A tryptophan in a loop, flanked by helices, marks the binding site on this DUF4936 domain-containing protein from Chromobacteriaceae. The binder is a nanobody (VHH), numbered sequentially along its chain rather than by an antibody scheme. All interfaces here are computer models, and their effects on binding are predicted, not measured.

Target sequence: MTATLYCYFKAPAEPETVLNRFRALQMELAAAGWAGELLRRCDDADTWMEVYPGIADRDVFRSAWQAARLRHGLSLPASEEWFQPL

Starting nanobody: EVQLVESGGGVVQPGGSLRLSCAASGFTISDYGMYWYRQAAGIERELIASIYPNGGTYYVDSVKGRFTISRDNSENTMYLQMNSLRAEDTGLYYCAKELDLDDLFLDLDLDELYVWGQGTLVTVSS

Structure prediction before any mutation:
């Protein structure tokens, strides 16, 4: 059974630089088989969210994802939530 | 005890090939993300390639199409096939295993995310 990671956080002061870093992060993870999206909350433009569906092994993904965020300079405070289908 | 032993480094001319090996002990290599990093003189280690339990791989742009990461689960060994080598590929090559952390802290250094081998030296020169 797979799970989805939702990770939301406050957008930093330099949004275009951070967007480019998230694009690079998500291209790296997608090449490894983990597709994702970066979203903005509709009624709070300062809240962004990463979404990664279809995760089979949460521990493996989480380790790769955290290392990749560090390598791309994205060690931002964030809320991490995991969901699976009902 | 987890250990990683790299081998296969050496001196090679530009355009040549080398195959690096990373023999693992104390864990099952196919259960973890595994990585090759390199370090040229005077700079920090840089990621080269990764392979994950699902078989997914990643390569940095500078080595795409020239390097291939693989593993042989029966030998518990990871490989890096390096073709079309260039002078800028010279450096110390490390294999790395992601750590089993209960919590991943946002303040971790890159060195704190992995168990590292000792490295194997690759020199590309004419």
């Amino acid at each position: 059974m797979t799970a989805t990671l939702y990770c939301y956080f406050k957008a930093p002061a330099e949004p275009e630089t951070v967007l480019n870093r998230f694009r690079a992060l998500q291209m790296e993870l997608a090449a490894a088989g983990w597709a994702g999206e970066l979203l903005r909350r509709c009624d709070d433009a300062d809240t962004w969210m990463e979404v990664y569906p279809g995760i089979a092994d949460r521990d493996v993904f989480r380790s790769a994802w955290q290392a990749a965020r560090l390598r791309h300079g994205l060690s931002l405070p964030a809320s991490e939530e995991w969901f699976q289908p009902l | 005890e987890v250990q990683l032993v790299e081998s296969g480094g050496g001196v090679v001319q530009p355009g040549g090939s080398l195959r690096l090996s990373c023999a693992a002990s104390g864990f099952t290599i196919s259960d973890y993300g595994m990585y090759w990093y390199r370090q040229a003189a005077g700079i920090e280690r840089e990621l080269i390639a990764s392979i994950y339990p699902n078989g997914g791989t990643y390569y940095v742009d500078s080595v795409k199409g020239r390097f291939t990461i693989s593993r042989d689960n029966s030998e518990n060994t990871m490989y890096l096939q390096m073709n079309s080598l260039r002078a800028e590929d010279t450096g110390l090559y490390y294999c790395a295993k992601e750590l089993d952390l209960d919590d991943l802290f946002l303040d971790l250094d890159l060195d704190e995310l992995y168990v590292w081998g000792q490295g194997t030296l690759v020199t590309v020169s004419s």

Each candidate makes one change to the running best and is compared with it.

## Position 101

What does L101A, which shortens a CDR3 leucine, do?

Result: It far outperforms the start in silico and becomes the running best. Leu101 has no steady partner, whereas Ala101 rests against the target's Asp59. The binder also gains a backbone hydrogen bond from Phe105 to target Gln66, and packing from Leu110 to target Arg71. The smaller side chain probably lets the loop settle against the helix.

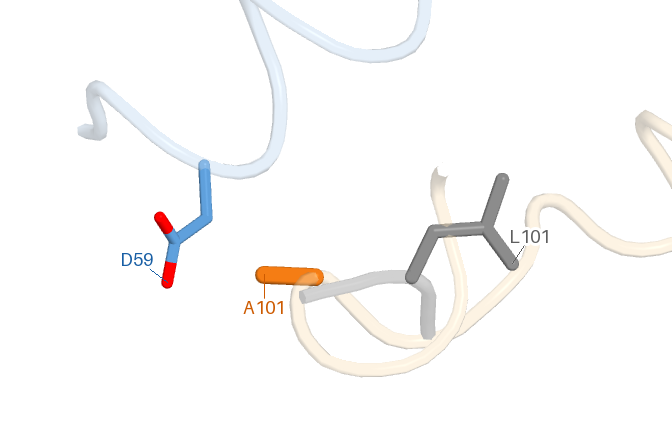
L101A beside target Asp59, with the old side chain gray, the new one orange and the target blue. Only one of the repeated predictions is pictured each time, with dashes for its possible hydrogen bonds; the discussion ignores those that don't recur across predictions.

## Position 113

How does an aromatic ring fare later in CDR3, with L113F?

Result: The change is predicted to be harmful and is dropped. Phe113 keeps the leucine's contacts with target Ala67 and Leu70 and adds Gln66, while binder Leu110 reaches Leu70. However, the binder's Leu104 and Phe105 both lose their hold on Gln66, suggesting that the ring gains contact at their expense.

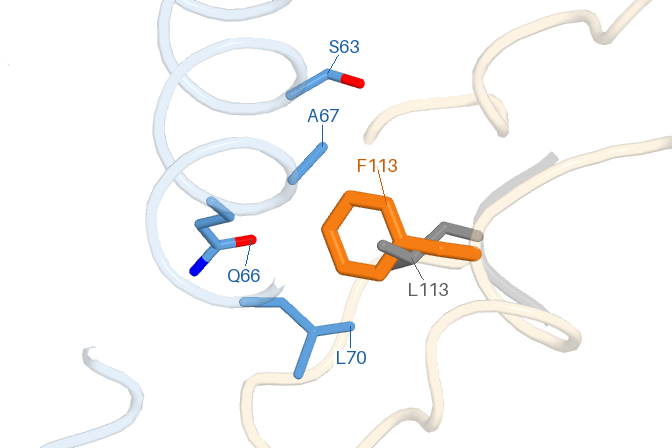
L113F with target Ser63, Gln66, Ala67 and Leu70.

## Position 35

What happens when Y35R puts a positive charge in CDR1?

Result: The candidate underperforms badly in silico, so Tyr35 stays. The tyrosine only grazes target Ala64, yet the arginine variant cannot be placed reliably. Repulsion from the target's nearby Arg71 is one possible cause.

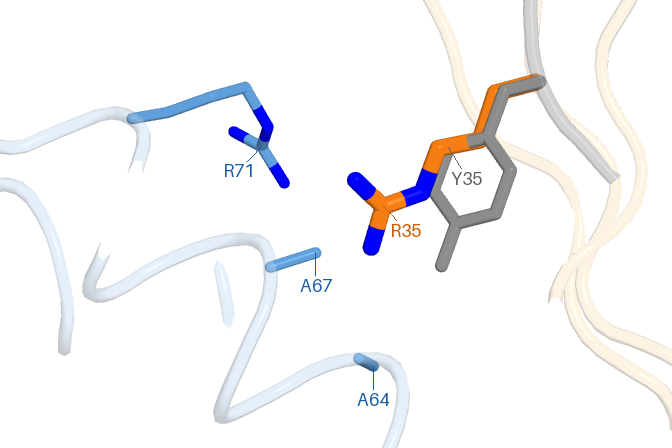
Y35R laid onto the earlier pose, with target Ala64, Ala67 and Arg71.

## Position 104

What follows from enlarging a CDR3 leucine with L104F?

Result: This is predicted to be very harmful and is set aside. Leu104 lies against target Ser63 and Gln66, and with phenylalanine no dependable binding arrangement emerges. A rigid ring may fit this stretch of helix poorly.

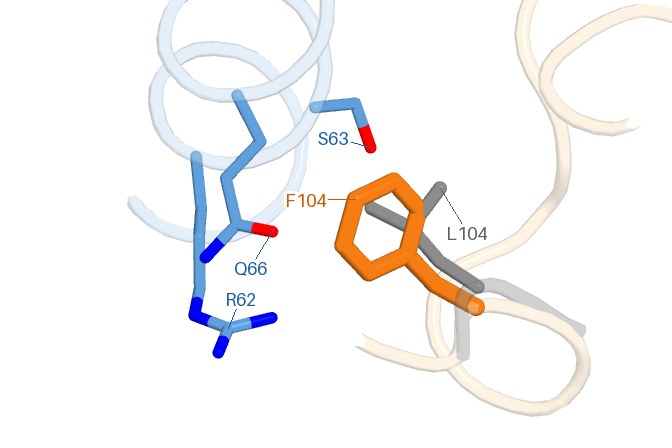
L104F with target Arg62, Ser63 and Gln66.

## Position 57

How does T57Q, a longer polar side chain in CDR2, compare?

Result: It outperforms the running best in silico and is carried forward with L101A. Threonine and glutamine alike only brush target Ala31 and Ala32, so the contacts do not explain the gain.

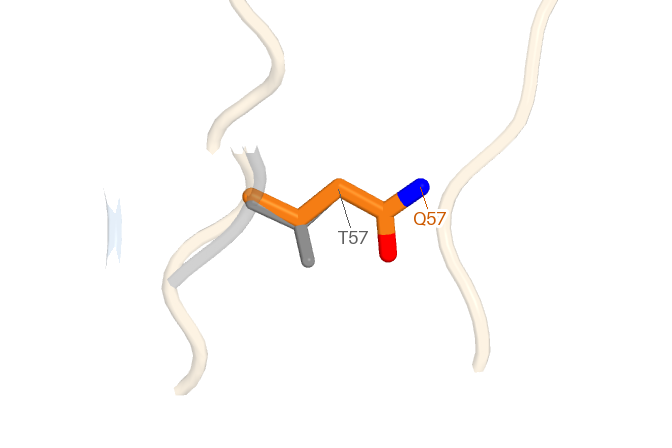
T57Q, with no target residue close enough to be drawn.

## Position 101 again

What if A101Y replaces the alanine with a large aromatic residue?

Result: Predicted to be strongly harmful, the change is rejected. Tyr101 still meets target Asp59 and adds Arg62, but target Gln66 loses its hydrogen bond to binder Phe105 and its packing with Leu113. Both leucine and tyrosine trail alanine here, which points to a need for small size.

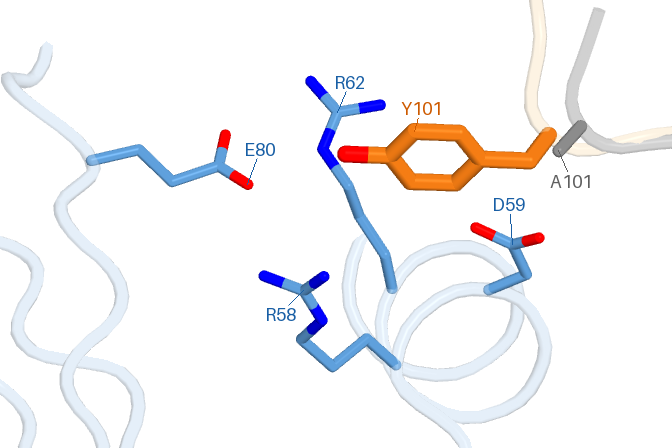
A101Y with target Arg58, Asp59, Arg62 and Glu80.

## Position 104 again

How does L104F behave with Gln57 now in the binder?

Result: It again underperforms by a wide margin in silico, and Leu104 remains. This time there is a pose to inspect, in which Phe104 keeps target Gln66 but gives up Ser63. The binder's Phe105 and Leu113 lose their Gln66 contacts, and its Leu110 leaves target Ala67. The ring seems to unsettle much of CDR3.

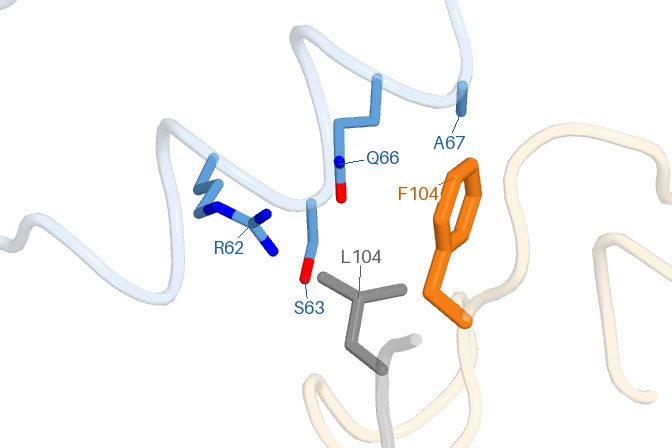
L104F with target Arg62, Ser63, Gln66 and Ala67.

## Position 33

What comes of giving a CDR1 glycine a side chain, through G33M?

Result: The change is predicted to be highly harmful and is discarded. The binder's Gly33 lightly touches target Val60, while the methionine variant has no trustworthy pose. There may be too little room for a long side chain.

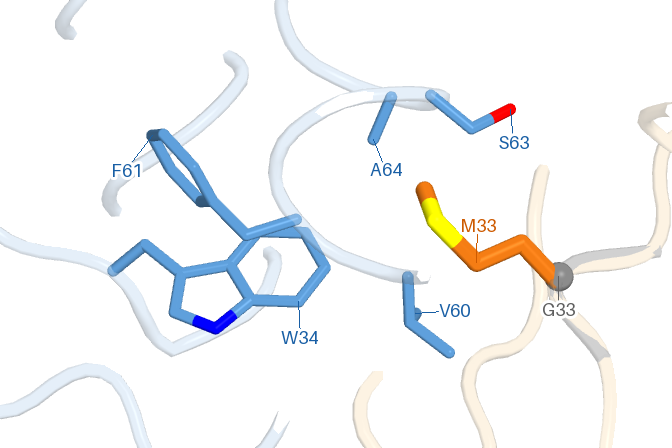
G33M laid onto the earlier pose, with target Trp34, Val60, Phe61, Ser63 and Ala64.

## Position 52

What does Y52V do by trading a CDR2 ring for a short, branched group?

Result: In silico it underperforms severely, so the tyrosine is kept. Tyr52 nestles among the target's Ala32, Trp34 and Ala64, and with valine the binder's placement becomes uncertain. Valine is hydrophobic but probably too short to span this nonpolar patch.

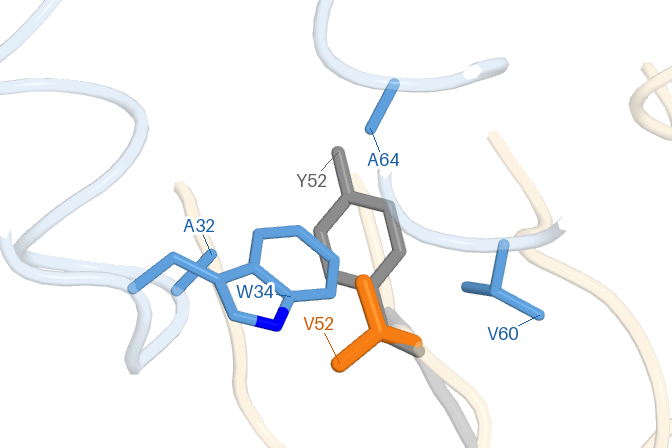
Y52V laid onto the earlier pose, with target Ala32, Trp34, Val60 and Ala64.

## Position 33 again

How does a polar replacement for the CDR1 glycine, G33Q, fare?

Result: It too is predicted to be very harmful, and the binder keeps Gly33. Glycine's glancing contact with target Val60 again gives way to an unresolved complex. Since polar and nonpolar replacements fare alike, bulk or lost backbone freedom is a likelier cause than polarity.

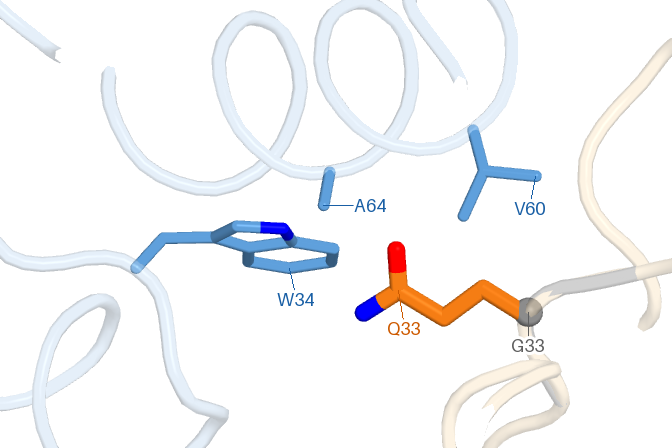
G33Q laid onto the earlier pose, with target Trp34, Val60 and Ala64.

## Position 110

What is the effect of L110F in CDR3?

Result: This candidate greatly underperforms in silico and is dropped. Leu110 spans target Ala67 and Arg71, whereas Phe110 holds only Arg71. Binder Glu98 also loses target Val60, and binder Phe105 and Leu113 lose their Gln66 contacts. Leucine's branched shape appears to seat the loop better than a flat ring does.

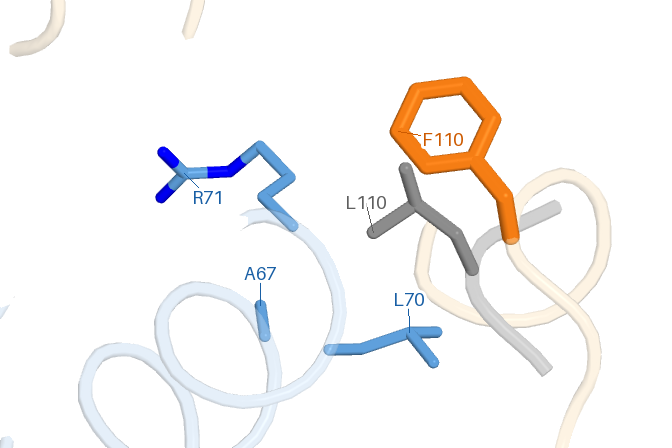
L110F with target Ala67, Leu70 and Arg71.

## Position 106

What happens when L106E makes a CDR3 leucine acidic?

Result: The change is predicted to be helpful and joins L101A+T57Q in the running best. Leu106 skims target Arg62, Gln66 and Glu80, and Glu106 skims only Gln66. No new contact explains the gain, though a charged group may suit a position that does so little packing.

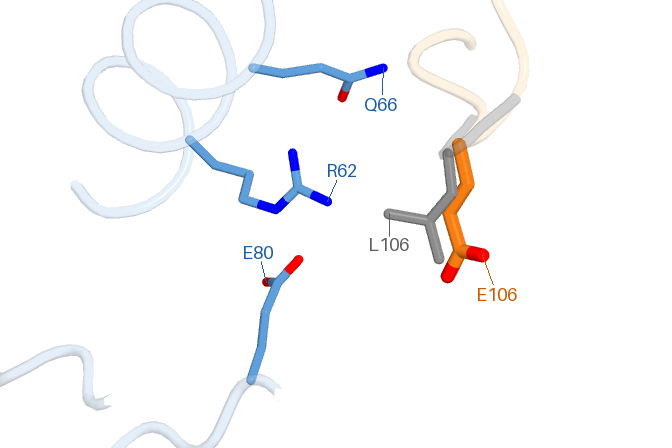
L106E with target Arg62, Gln66 and Glu80.

## Position 56

How does CDR2 respond to G56I?

Result: The candidate underperforms heavily in silico, leaving Gly56 in place. Glycine just reaches target Ala32, and the isoleucine variant yields no convincing complex. Glycine allows backbone angles that a branched residue resists, so the loop's turn may depend on it.

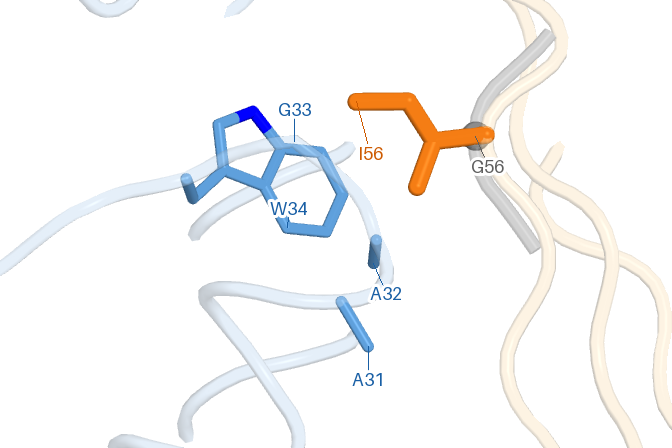
G56I laid onto the earlier pose, with target Ala31, Ala32, Gly33 and Trp34.

## Position 109

What does removing a CDR3 charge with D109V do?

Result: It is predicted to be harmless but brings no clear gain, so Asp109 stays. Either residue makes only marginal contact with target Leu70, which may be why the chemistry matters little.

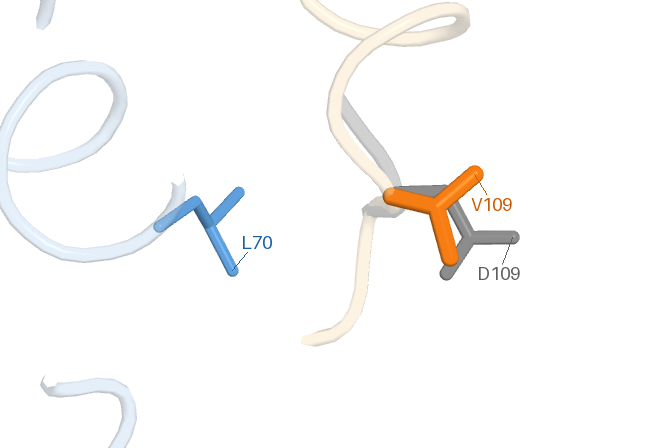
D109V beside target Leu70.

## Position 58

What if Y58F takes the hydroxyl off a CDR2 tyrosine?

Result: The candidate underperforms in silico and is not kept. Both rings lie against target Glu28, but binder Leu110 loses target Ala67. The hydroxyl may suit the polar surroundings of Glu28, although no hydrogen bond is evident.

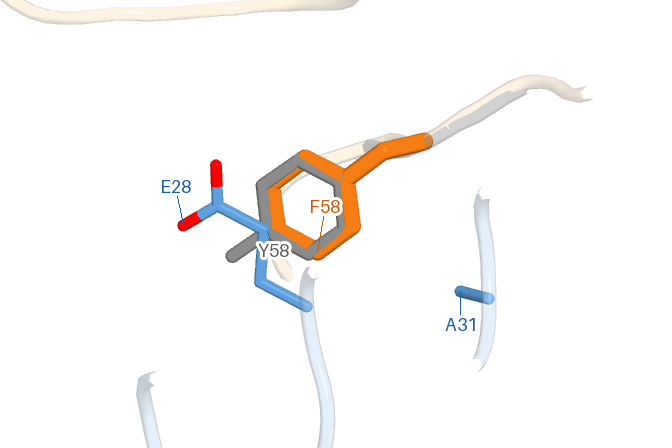
Y58F with target Glu28 and Ala31.

## Position 58 again

How does a positive charge compare at the same spot, with Y58K?

Result: Lysine is predicted to be severely harmful, and Tyr58 is retained. Although lysine could in principle pair with target Glu28, where the tyrosine packs, the variant finds no reliable pose. Together with Y58F, this suggests that the ring matters most and the hydroxyl adds to it.

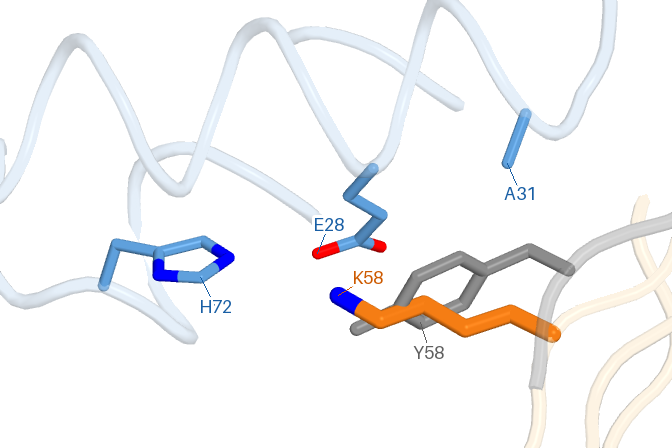
Y58K with target Glu28, Ala31 and His72.

## Position 35 again

What does Y35W, a larger ring in CDR1, bring?

Result: It underperforms sharply in silico, and the running best stands. Where Tyr35 only grazes target Ala64, Trp35 hydrogen-bonds to Glu28 and leans on Arg71, and the pose shifts. The binder's Tyr52 gains a hydrogen bond to target Glu28 and packing with Ala31, while its Asn54 bonds to the Ala31 backbone. However, framework Tyr37 and Leu47 lose their grip on Arg71, a loss that apparently outweighs the new contacts.

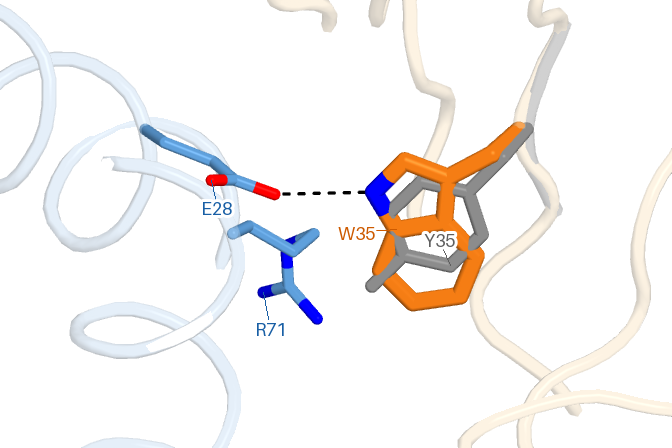
Y35W with the old binder laid onto the new pose, showing target Glu28 and Arg71.

## The overall best

The best design carries L101A+T57Q+L106E and far outperforms the start in silico, with a confidently modelled interface.

Final nanobody: EVQLVESGGGVVQPGGSLRLSCAASGFTISDYGMYWYRQAAGIERELIASIYPNGGQYYVDSVKGRFTISRDNSENTMYLQMNSLRAEDTGLYYCAKELDADDLFEDLDLDELYVWGQGTLVTVSS

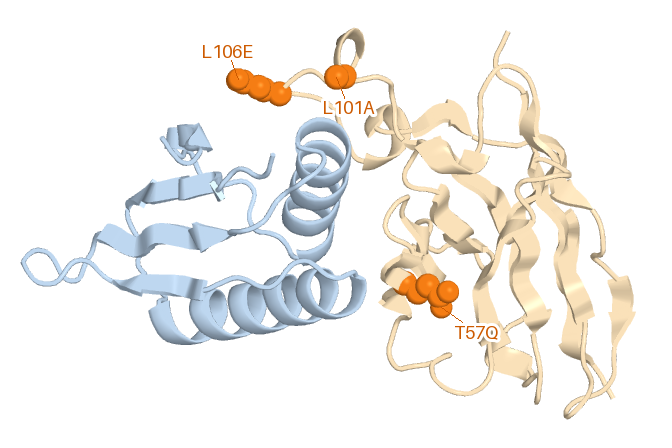
The final complex, with the target pale blue, the binder pale orange and the side chains that differ from the start as orange spheres.

## What does this target want from a binder?

In CDR2, the predictions favor tyrosines: Tyr52 on the target's Ala32, Trp34 and Ala64, and Tyr58 on its Glu28. Beside them, Pro53 meets target Val60 and Asn54 hydrogen-bonds to the backbone of target Ala32. Framework Tyr37 and Leu47 hold the target's Arg71.

In CDR3, they favor a small residue at 101 against target Asp59, and leucines at 104, 110 and 113 along the target helix from Arg62 to Arg71. Binder Glu98 adds packing on target Val60 and Ser63. The backbone hydrogen bond from binder Phe105 to target Gln66 appears with the largest gain and vanishes in several losing candidates, so it looks worth preserving.

At the binder's edges, the predictions prefer glutamine at 57 and glutamate at 106, and accept aspartate or valine at 109. They disfavor bulk at glycines 33 and 56, phenylalanine in place of the three packing leucines of CDR3, and arginine or tryptophan in place of Tyr35. A change that adds contacts of its own can still lower predicted binding when it costs contacts elsewhere.